# Side-chain swaps in an antibody Fv modelled against a NifU N-terminal domain

The surface covered by the binder is mostly helical, with a short stretch of loop at its edge, and it mixes acidic side chains with leucines, methionines and histidines. It belongs to the NIF system FeS cluster assembly NifU N-terminal domain-containing protein from Bacteria candidate phyla, and the sequence used may represent a single domain. All structures here are generated by a model, and all effects on binding are predicted from them, not measured.

Target sequence: MNLYAQNILDHYKTPHYQKEVADATISHHEVNHSCGDALSIQLKVDGDRIKIYGFKGQGCAISMAAADMLGDLIAELSMDDILALTKEDLYEMLGIEISLRRSKCALLGLLAIQNAILEHQGGSKRSWNYYHI

Starting Fv: VH: DVQLQESGPSLVKPSQTLSLTCSVTGDSVTSGVWSWIRKFPGNRLEYMGFVTPYGTTFYNPSLKSRISITRDTSKNQYYLDLNSVTTEDTATYYCANLGKGYWGQGTLVTVSA VL: DIVLTQSPATLSVTPGNSVSLSCRASQSVRYIRHWYQQKSHESPRLLIKYVDKRDSGIPSRFSGSGSGTDFTLSINSVETEDFGMYFCQQRKGLLRTFGGGTKLEIK

In silico complex, binder last:
Amino acid sequence: MNLYAQNILDHYKTPHYQKEVADATISHHEVNHSCGDALSIQLKVDGDRIKIYGFKGQGCAISMAAADMLGDLIAELSMDDILALTKEDLYEMLGIEISLRRSKCALLGLLAIQNAILEHQGGSKRSWNYYHI
Amino acid sequence: DVQLQESGPSLVKPSQTLSLTCSVTGDSVTSGVWSWIRKFPGNRLEYMGFVTPYGTTFYNPSLKSRISITRDTSKNQYYLDLNSVTTEDTATYYCANLGKGYWGQGTLVTVSA
Amino acid sequence: DIVLTQSPATLSVTPGNSVSLSCRASQSVRYIRHWYQQKSHESPRLLIKYVDKRDSGIPSRFSGSGSGTDFTLSINSVETEDFGMYFCQQRKGLLRTFGGGTKLEIK
């Protein structure tokens, strides 16, 4: 197992953001219907920032690790920055090659977080087609 | 008061690995996002990458697989490794936490035979 | 990739005069434009965040503006402590890019 795969396993086995968020401003649920993976996202916002992030769900190691790794970024990004994240940004963060077959696993957390923000802002939700997969 | 101090060699030969240490006092490397940035002769700045509170990294695609940023929480340090350097990697290297506004003083690294 | 082109490369000014520094992006961008100042022998410091918001402690003579591809840092009544390098920065997602810089120097 290379160093990048170990980082994924570390985030999967010992997640830091798999938690409940007290007094969440935003709650959102997203499903990958291709495999049944699902995430529930809770956010507490302050201005253009997310103060607290938590997720709950079940899925493959890549889905859950990506959701946890995105938590590392949320304190450092505005909501507009998060909405600007691309699939390529996420793949670079994961540090492994993501096949088309695994694309939805990798992107479930990003889709869930971006749609949570869009719902809060009154915008249109994104579908998988947004990422060209 | 928070201080960031870069350390490492000032001269590196081409094809070798450039290795730098950022020592952080007054804050924890597990708090915030910790970056490396370099300034070339002629004053151009390049963002190199970061490490997150729990070890997630991002690297500038222009540096591809030659860059590695790591941390050691027991020493409150984080590190830059840049492999296969050329004279074009001659620059002043800064460690920084851009979100909190912390910058090191910078260290000049010259790549020369 | 997004390229930031700053102009002029060098700007000579007599203290008390006002100047404008230009930053042009190769693509229209919606997100994050910062301006940094770096004085001789110092580390960069953030002046302007989010196009037009001064960072804490930045004098009111500094202001930012712009949209689309064109962004401007204005310094009203330049003071002697303002001489140095100025960099624009933008971020798309996780990647940060800087302009080539404008050197502000005494005329």

Residues are numbered sequentially along each chain, not by an antibody numbering scheme. Each variant is built from, and compared with, the best design up to that point, called the working design.

## Heavy-chain G55Y

The first variant puts tyrosine at heavy-chain position 55, in CDR-H2. The starting Fv has no reliable modelled placement on the target, so the glycine has no contacts to report.

Predicted binding is greatly improved, and the variant becomes the working design. The Fv now settles on the target, with the backbone of Y55 hydrogen-bonded to target N7. Because this bond does not use the ring, the gain may come from replacing a flexible glycine with a residue that restricts the shape of the loop.

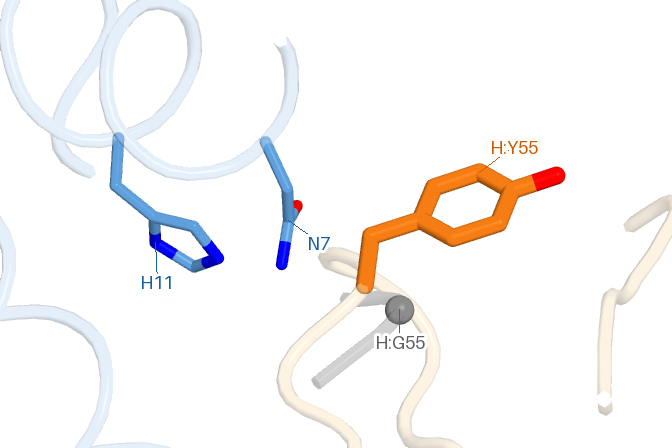
Heavy-chain G55Y near target N7 and H11, with the old side chain in gray, the new one in orange and target residues in blue, as in all close-ups. Throughout, dashed lines are the polar contacts of just the one model drawn; only those that persist from model to model count as bonds in the text.

## Light-chain L94Y

Light-chain L94, in CDR-L3, is swapped for tyrosine. The leucine rests against target L73, L85 and D89, and its backbone forms a hydrogen bond with D89.

The swap is predicted to be strongly deleterious, and the leucine stays. The model can no longer place the Fv with confidence. A long, rigid ring probably cannot fit where the smaller leucine nestles among the target's own leucines.

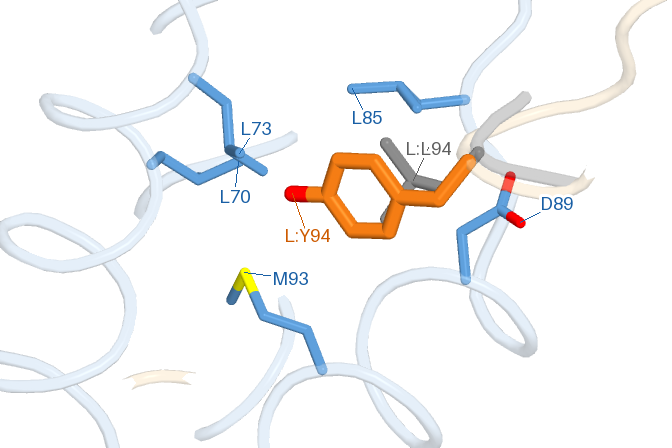
Light-chain L94Y laid onto the earlier design's pose, with target L70, L73, L85, D89 and M93.

## Heavy-chain T52S, Y54R and Y55L

This variant changes three CDR-H2 residues together. Heavy-chain T52 touches and hydrogen-bonds to target D72. Y54 lies against target H16 and D72 with a backbone hydrogen bond to H11, and Y55 holds the backbone bond to N7.

The combination ranks worse and is dropped. R54 makes a salt bridge with target D68 and hydrogen bonds to H16 and the backbone of D10 and T14. However, S52 only grazes target D72 and L73, L55 hardly reaches N7, and heavy-chain T56 loses its hold on M69 and its bond to D72. The arginine's new interactions apparently fail to offset a looser loop, although no single swap can be blamed.

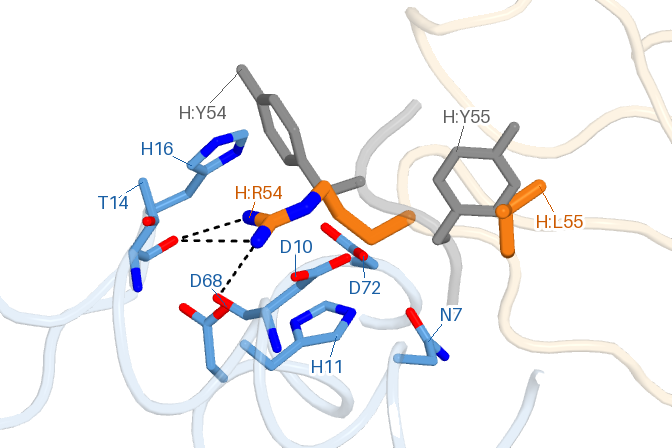
Heavy-chain Y54R and Y55L, with target N7, D10, H11, T14, H16, D68 and D72.

## Heavy-chain T56I

Isoleucine replaces heavy-chain T56 in CDR-H2. The threonine sits among target M69, D72, L73 and M93, with hydrogen bonds to D72 and the backbone of M69.

Predicted affinity falls, so the swap is not kept. I56 makes neither hydrogen bond. It still meets target M69, D72 and M93, but touches H11 in place of L73. Elsewhere, heavy-chain Y54 gains a backbone bond to target D72, and heavy-chain Y59 loses contact with target Y4. Isoleucine may be a little too long to sit as threonine does.

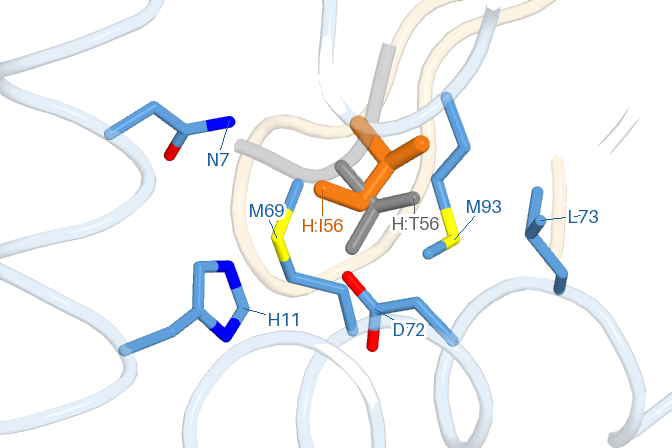
Heavy-chain T56I, with target N7, H11, M69, D72, L73 and M93.

## Heavy-chain T56V

The same heavy-chain threonine, hydrogen-bonded to target M69 and D72 and flanked by L73 and M93, is now swapped for valine.

This variant comes out ahead in the prediction and becomes the working design. V56 gives up the hydrogen bonds but keeps all the same neighbours. Heavy-chain Y54 gains contact with target Y17 and a backbone bond to D72, light-chain R91 bonds to the backbone of target E76, and heavy-chain Y59 again leaves target Y4. Valine has nearly the shape of threonine, with a methyl in place of the hydroxyl, which should suit a site lined by methionine and leucine. Since isoleucine also lacks the hydroxyl, size probably separates the two outcomes.

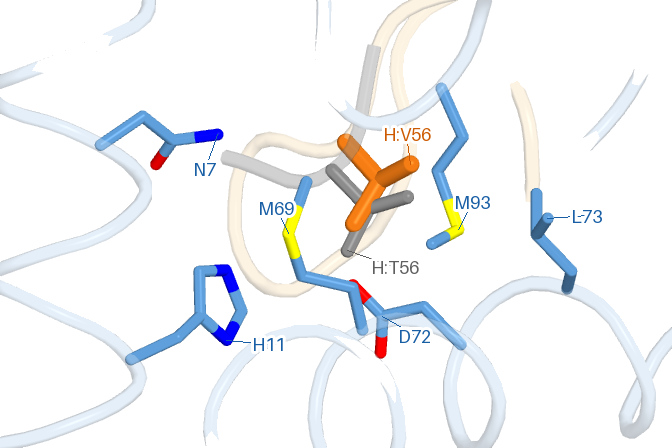
Heavy-chain T56V, with target N7, H11, M69, D72, L73 and M93.

## Heavy-chain T57S

Serine replaces heavy-chain T57, a CDR-H2 residue that only brushes target Y4 and M93.

The variant ranks far worse, and threonine is retained. S57 makes glancing contact with target E92 and M93, and light-chain R91 comes to touch target D81. These contacts do not explain so large a loss. One possibility is that the branched threonine supports the conformation of the loop.

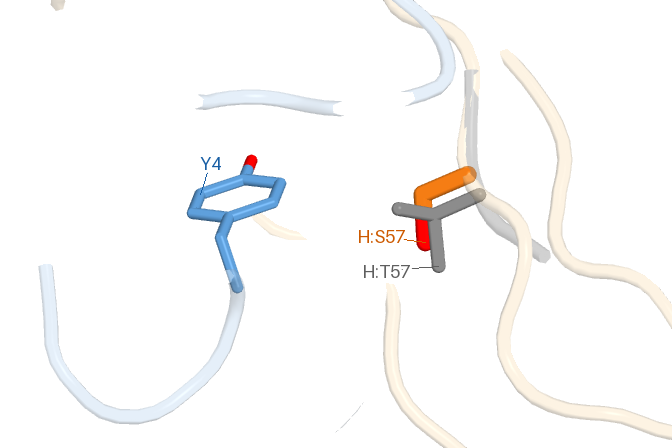
Heavy-chain T57S, with target Y4.

## Heavy-chain V33Y

In CDR-H1, heavy-chain V33 rests on target E76. This variant swaps it for tyrosine.

Predicted binding is reduced, and the working design keeps valine. Y33 touches target L73 and E76, bonds to the backbone of L73, and uses its own backbone to bond to E76. The added contacts give no obvious reason for the decline, though the ring may be awkward to accommodate in this version of the Fv.

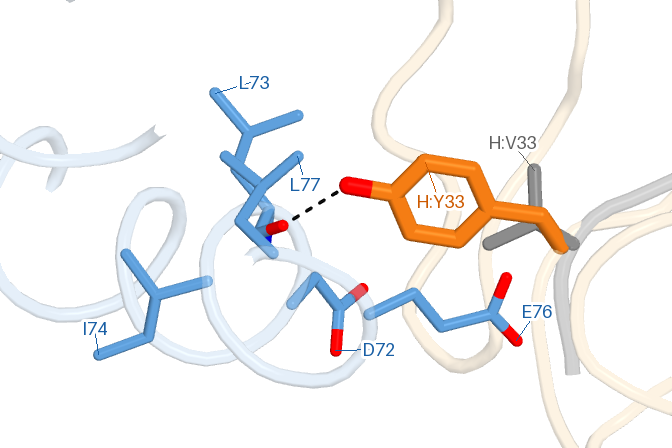
Heavy-chain V33Y, with target D72, L73, I74, E76 and L77.

## Heavy-chain V33Y, Y54H and Y55G

Here V33Y is combined with two CDR-H2 swaps. Beforehand, heavy-chain V33 touches target E76, and Y55 makes its backbone bond to N7. Heavy-chain Y54 lies against target H16, Y17 and D72, with backbone bonds to H11 and D72.

The variant comes out far behind in the prediction and is discarded. No dependable pose is found. The starting Fv also has glycine at heavy-chain position 55 and also lacks a pose, which makes Y55G a suspect, but this variant cannot separate the three swaps.

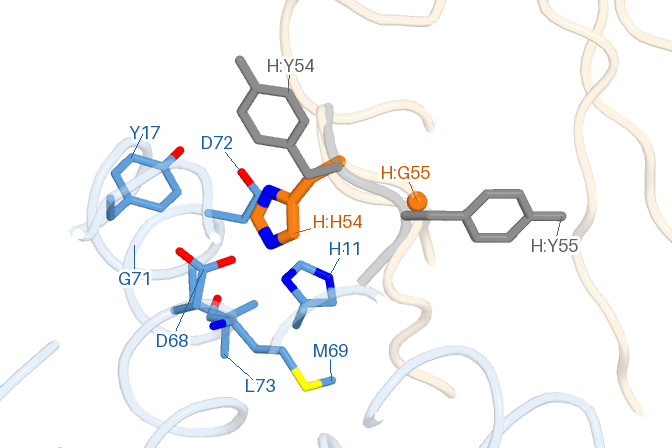
Heavy-chain Y54H and Y55G laid onto the earlier design's pose, with target H11, Y17, D68, M69, G71, D72 and L73.

## Heavy-chain Y54H

Histidine alone now replaces heavy-chain Y54, which contacts target H16, Y17 and D72 and bonds through its backbone to H11 and D72.

The swap is predicted to be neutral, and the working design stays as it is. H54 preserves these interactions and adds a side-chain hydrogen bond to target D72. Either flat ring seems able to fill the site, and the extra bond may simply balance the smaller surface of histidine.

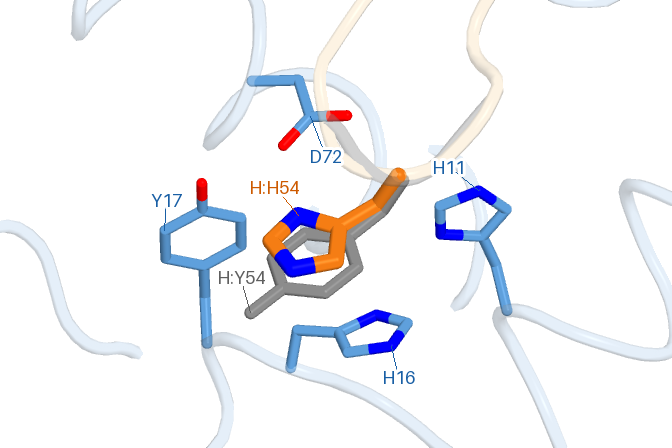
Heavy-chain Y54H, with target H11, H16, Y17 and D72.

## Heavy-chain Y55G

This variant returns heavy-chain Y55, whose backbone bonds to target N7, to glycine with no other change.

Predicted affinity drops, and tyrosine stays. G55 still makes the bond to N7, but heavy-chain V56 loses target L73 and light-chain R91 loses its bond to the backbone of E76. This pattern fits the idea that Y55 steadies the loop and the interface around it.

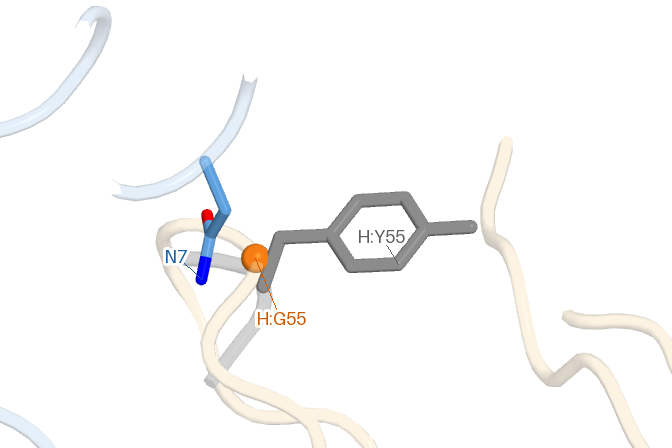
Heavy-chain Y55G, with target N7.

## Heavy-chain V33Y and Y54H with light-chain Y31N

Two familiar heavy-chain swaps are joined by light-chain Y31N, in CDR-L1. Heavy-chain V33 touches target E76, and Y54 sits against H16, Y17 and D72 with backbone bonds to H11 and D72. Light-chain Y31 has no persistent contact with the target.

Together the swaps are predicted to be beneficial, and all three enter the working design. Y33 spreads across target L73, E76 and L77 and bonds to the backbone of L73. H54 keeps the backbone bonds and adds a side-chain bond to D72, though it no longer touches Y17. Heavy-chain V56 loses target L73, and light-chain R91 loses its bond to the E76 backbone.

Light-chain N31 makes no lasting contact either. Because V33Y alone ranks worse and Y54H alone is neutral, the gain may reflect cooperation between them, an indirect effect of Y31N, or both.

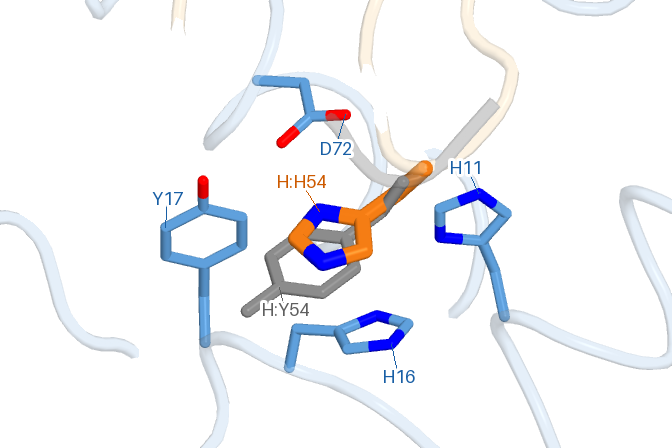
Heavy-chain Y54H, with target H11, H16, Y17 and D72.

## Heavy-chain V56Y

Tyrosine replaces heavy-chain V56, which in the current working design touches target M69, D72 and M93.

Predicted binding is sharply reduced, so valine is kept. Of those partners, Y56 reaches only M93. Heavy-chain Y55 loses its bond to target N7, heavy-chain F50 leaves L73, and light-chain L94 leaves L85, while light-chain Y50 picks up target S78. The ring is probably too large for the site and pushes neighbouring residues off the target, extending the trend seen with isoleucine.

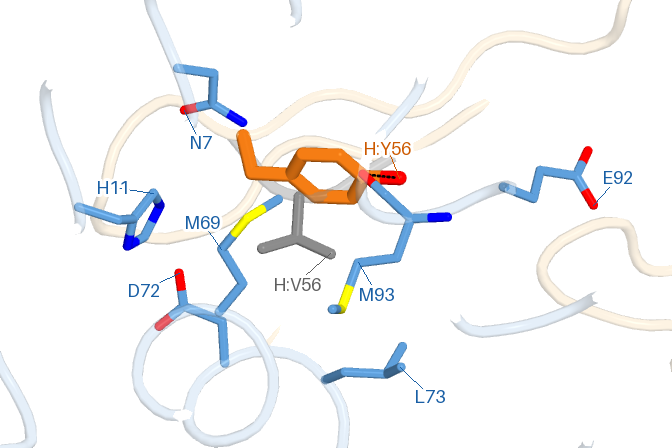
Heavy-chain V56Y, with target N7, H11, M69, D72, L73, E92 and M93.

## Heavy-chain T57S in the Y33/H54 background

Serine is tried again at heavy-chain position 57, where the threonine now makes only a faint contact with target Y4.

Once more the swap is predicted to be strongly deleterious and is left out. S57 skims target E92 and M93, and heavy-chain V56 regains L73. The contacts still offer no explanation, but the same result in two backgrounds supports a structural role for T57.

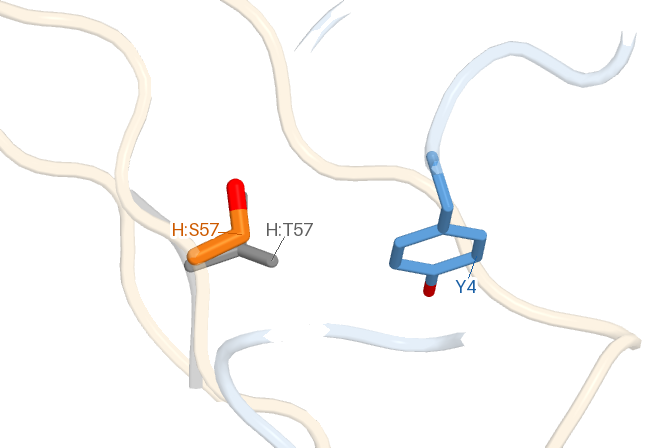
Heavy-chain T57S, with target Y4.

## Heavy-chain Y33I

Heavy-chain Y33 covers target L73, E76 and L77 and bonds to the backbone of L73. This variant swaps it for isoleucine.

It ranks worse, and tyrosine remains. I33 touches only target E76, as the original valine did, although heavy-chain V56 recovers L73. In this background the reach and hydroxyl of tyrosine appear useful, even though the earlier lone V33Y swap shows that they do not help in every setting.

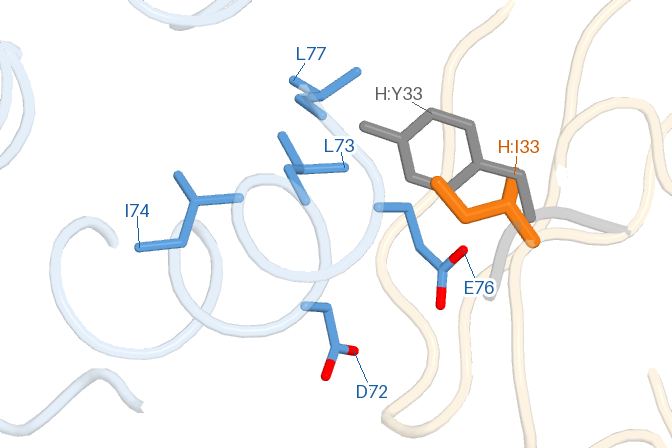
Heavy-chain Y33I, with target D72, L73, I74, E76 and L77.

## Heavy-chain T52S

Serine replaces heavy-chain T52, this time on its own. The threonine lies against target D72 and hydrogen-bonds to it.

Predicted affinity rises, and the variant becomes the working design. S52 keeps both interactions with D72 while the pose shifts. Heavy-chain Y33 leaves target L73 and bonds to the backbone of D72 instead, H54 regains Y17, and V56 regains L73. A salt bridge between heavy-chain K64 and target E92 is lost. Removing a methyl while keeping the hydroxyl may let the loops settle more closely around D72. The earlier variant containing T52S differed at several other positions, so it says little about serine itself.

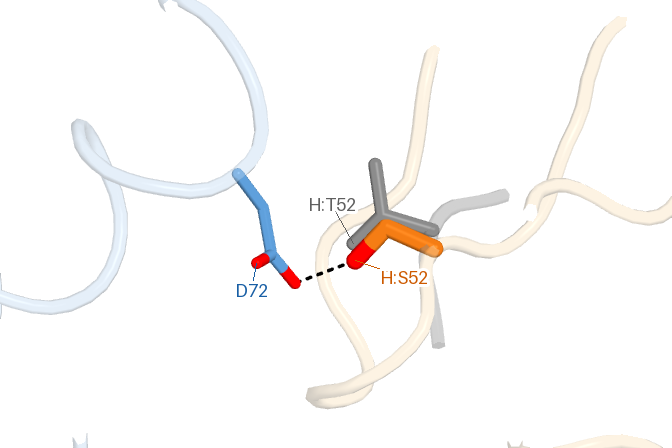
Heavy-chain T52S, with target D72.

## Heavy-chain S52A

Alanine removes the hydroxyl of heavy-chain S52, the residue that touches and hydrogen-bonds to target D72.

The variant falls far behind in the prediction, and serine is retained. A52 has no stable contact with the target, and the pose moves again. Heavy-chain Y33 returns to target L73 and L77, trading its bond to the D72 backbone for one to L73. H54 loses Y17 and its backbone bond to D72. The hydroxyl, shared by serine and threonine, probably anchors the loop to the aspartate.

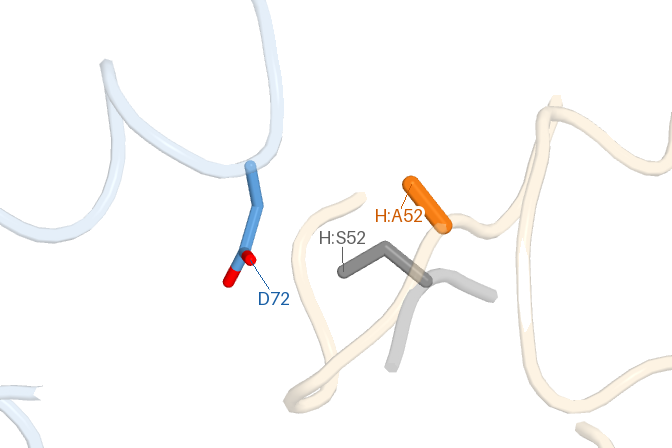
Heavy-chain S52A, with target D72.

## Light-chain L94F

Phenylalanine replaces light-chain L94, which in the present pose lies against target E76 and L77.

The variant ranks much worse and is not adopted. As with tyrosine, the model finds no convincing placement for the Fv. Phenylalanine has no hydroxyl, so the bulk or rigid shape of the ring is the likelier problem in both cases.

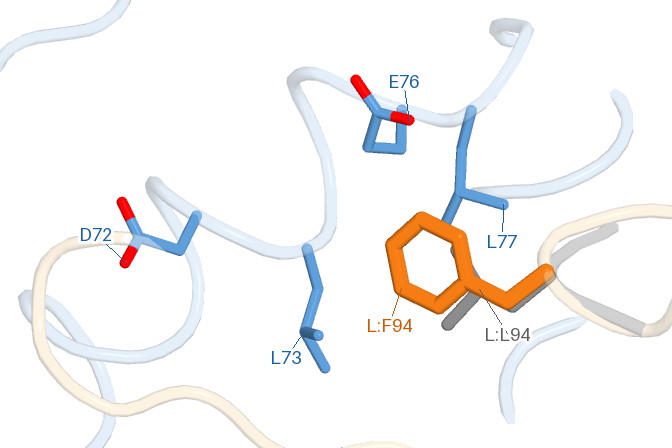
Light-chain L94F laid onto the earlier design's pose, with target D72, L73, E76 and L77.

## The resulting design and the preferences of the target

The best design overall carries heavy-chain V33Y, T52S, Y54H, G55Y and T56V, together with light-chain Y31N. It ranks far better than the starting Fv, and its interface is predicted with confidence.

Final Fv: VH: DVQLQESGPSLVKPSQTLSLTCSVTGDSVTSGYWSWIRKFPGNRLEYMGFVSPHYVTFYNPSLKSRISITRDTSKNQYYLDLNSVTTEDTATYYCANLGKGYWGQGTLVTVSA VL: DIVLTQSPATLSVTPGNSVSLSCRASQSVRNIRHWYQQKSHESPRLLIKYVDKRDSGIPSRFSGSGSGTDFTLSINSVETEDFGMYFCQQRKGLLRTFGGGTKLEIK

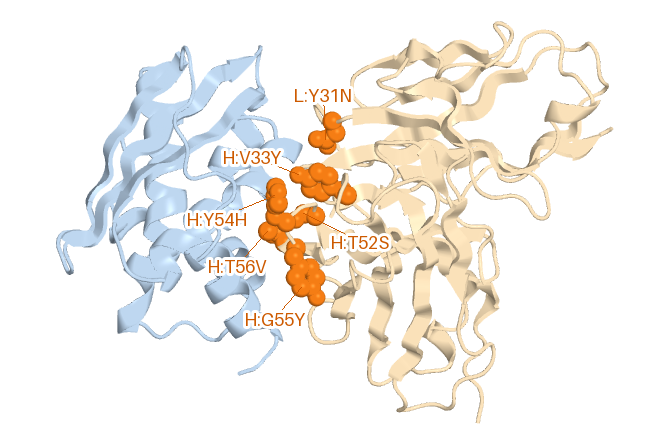
The whole final complex, with the target in pale blue, the binder in pale orange and side chains that differ from the start as orange spheres.

The predictions favor an interface built around target D72 and carried mainly by CDR-H2. Heavy-chain position 52 needs a hydroxyl for this aspartate, with serine preferred in the final background. Position 54 accepts histidine or tyrosine against target H16 and Y17, while its backbone bonds to H11 and D72. Position 56 favors a small, branched, nonpolar side chain, valine, among target M69, L73 and M93, and heavy-chain F50 also touches L73. Heavy-chain Y55, whose backbone bonds to target N7, and T57 are both favored, probably because they shape the loop.

Around target E76, the predictions favor tyrosine at heavy-chain position 33, though only alongside the accompanying swaps, and leucine at light-chain position 94. Light-chain R91 forms a salt bridge with E76 and bonds to its backbone, but also lies near the like-charged target R49. It is not varied here, and the separate contribution of light-chain N31 is also unknown.

The swaps that the predictions disfavor are an aromatic ring at light-chain position 94 and, on the heavy chain, loss of the hydroxyl at 52, glycine at 55, side chains larger than valine at 56, and serine at 57. Added hydrogen bonds or salt bridges do not by themselves improve predicted binding on this surface, which appears to depend more on close fit and a well-held CDR-H2.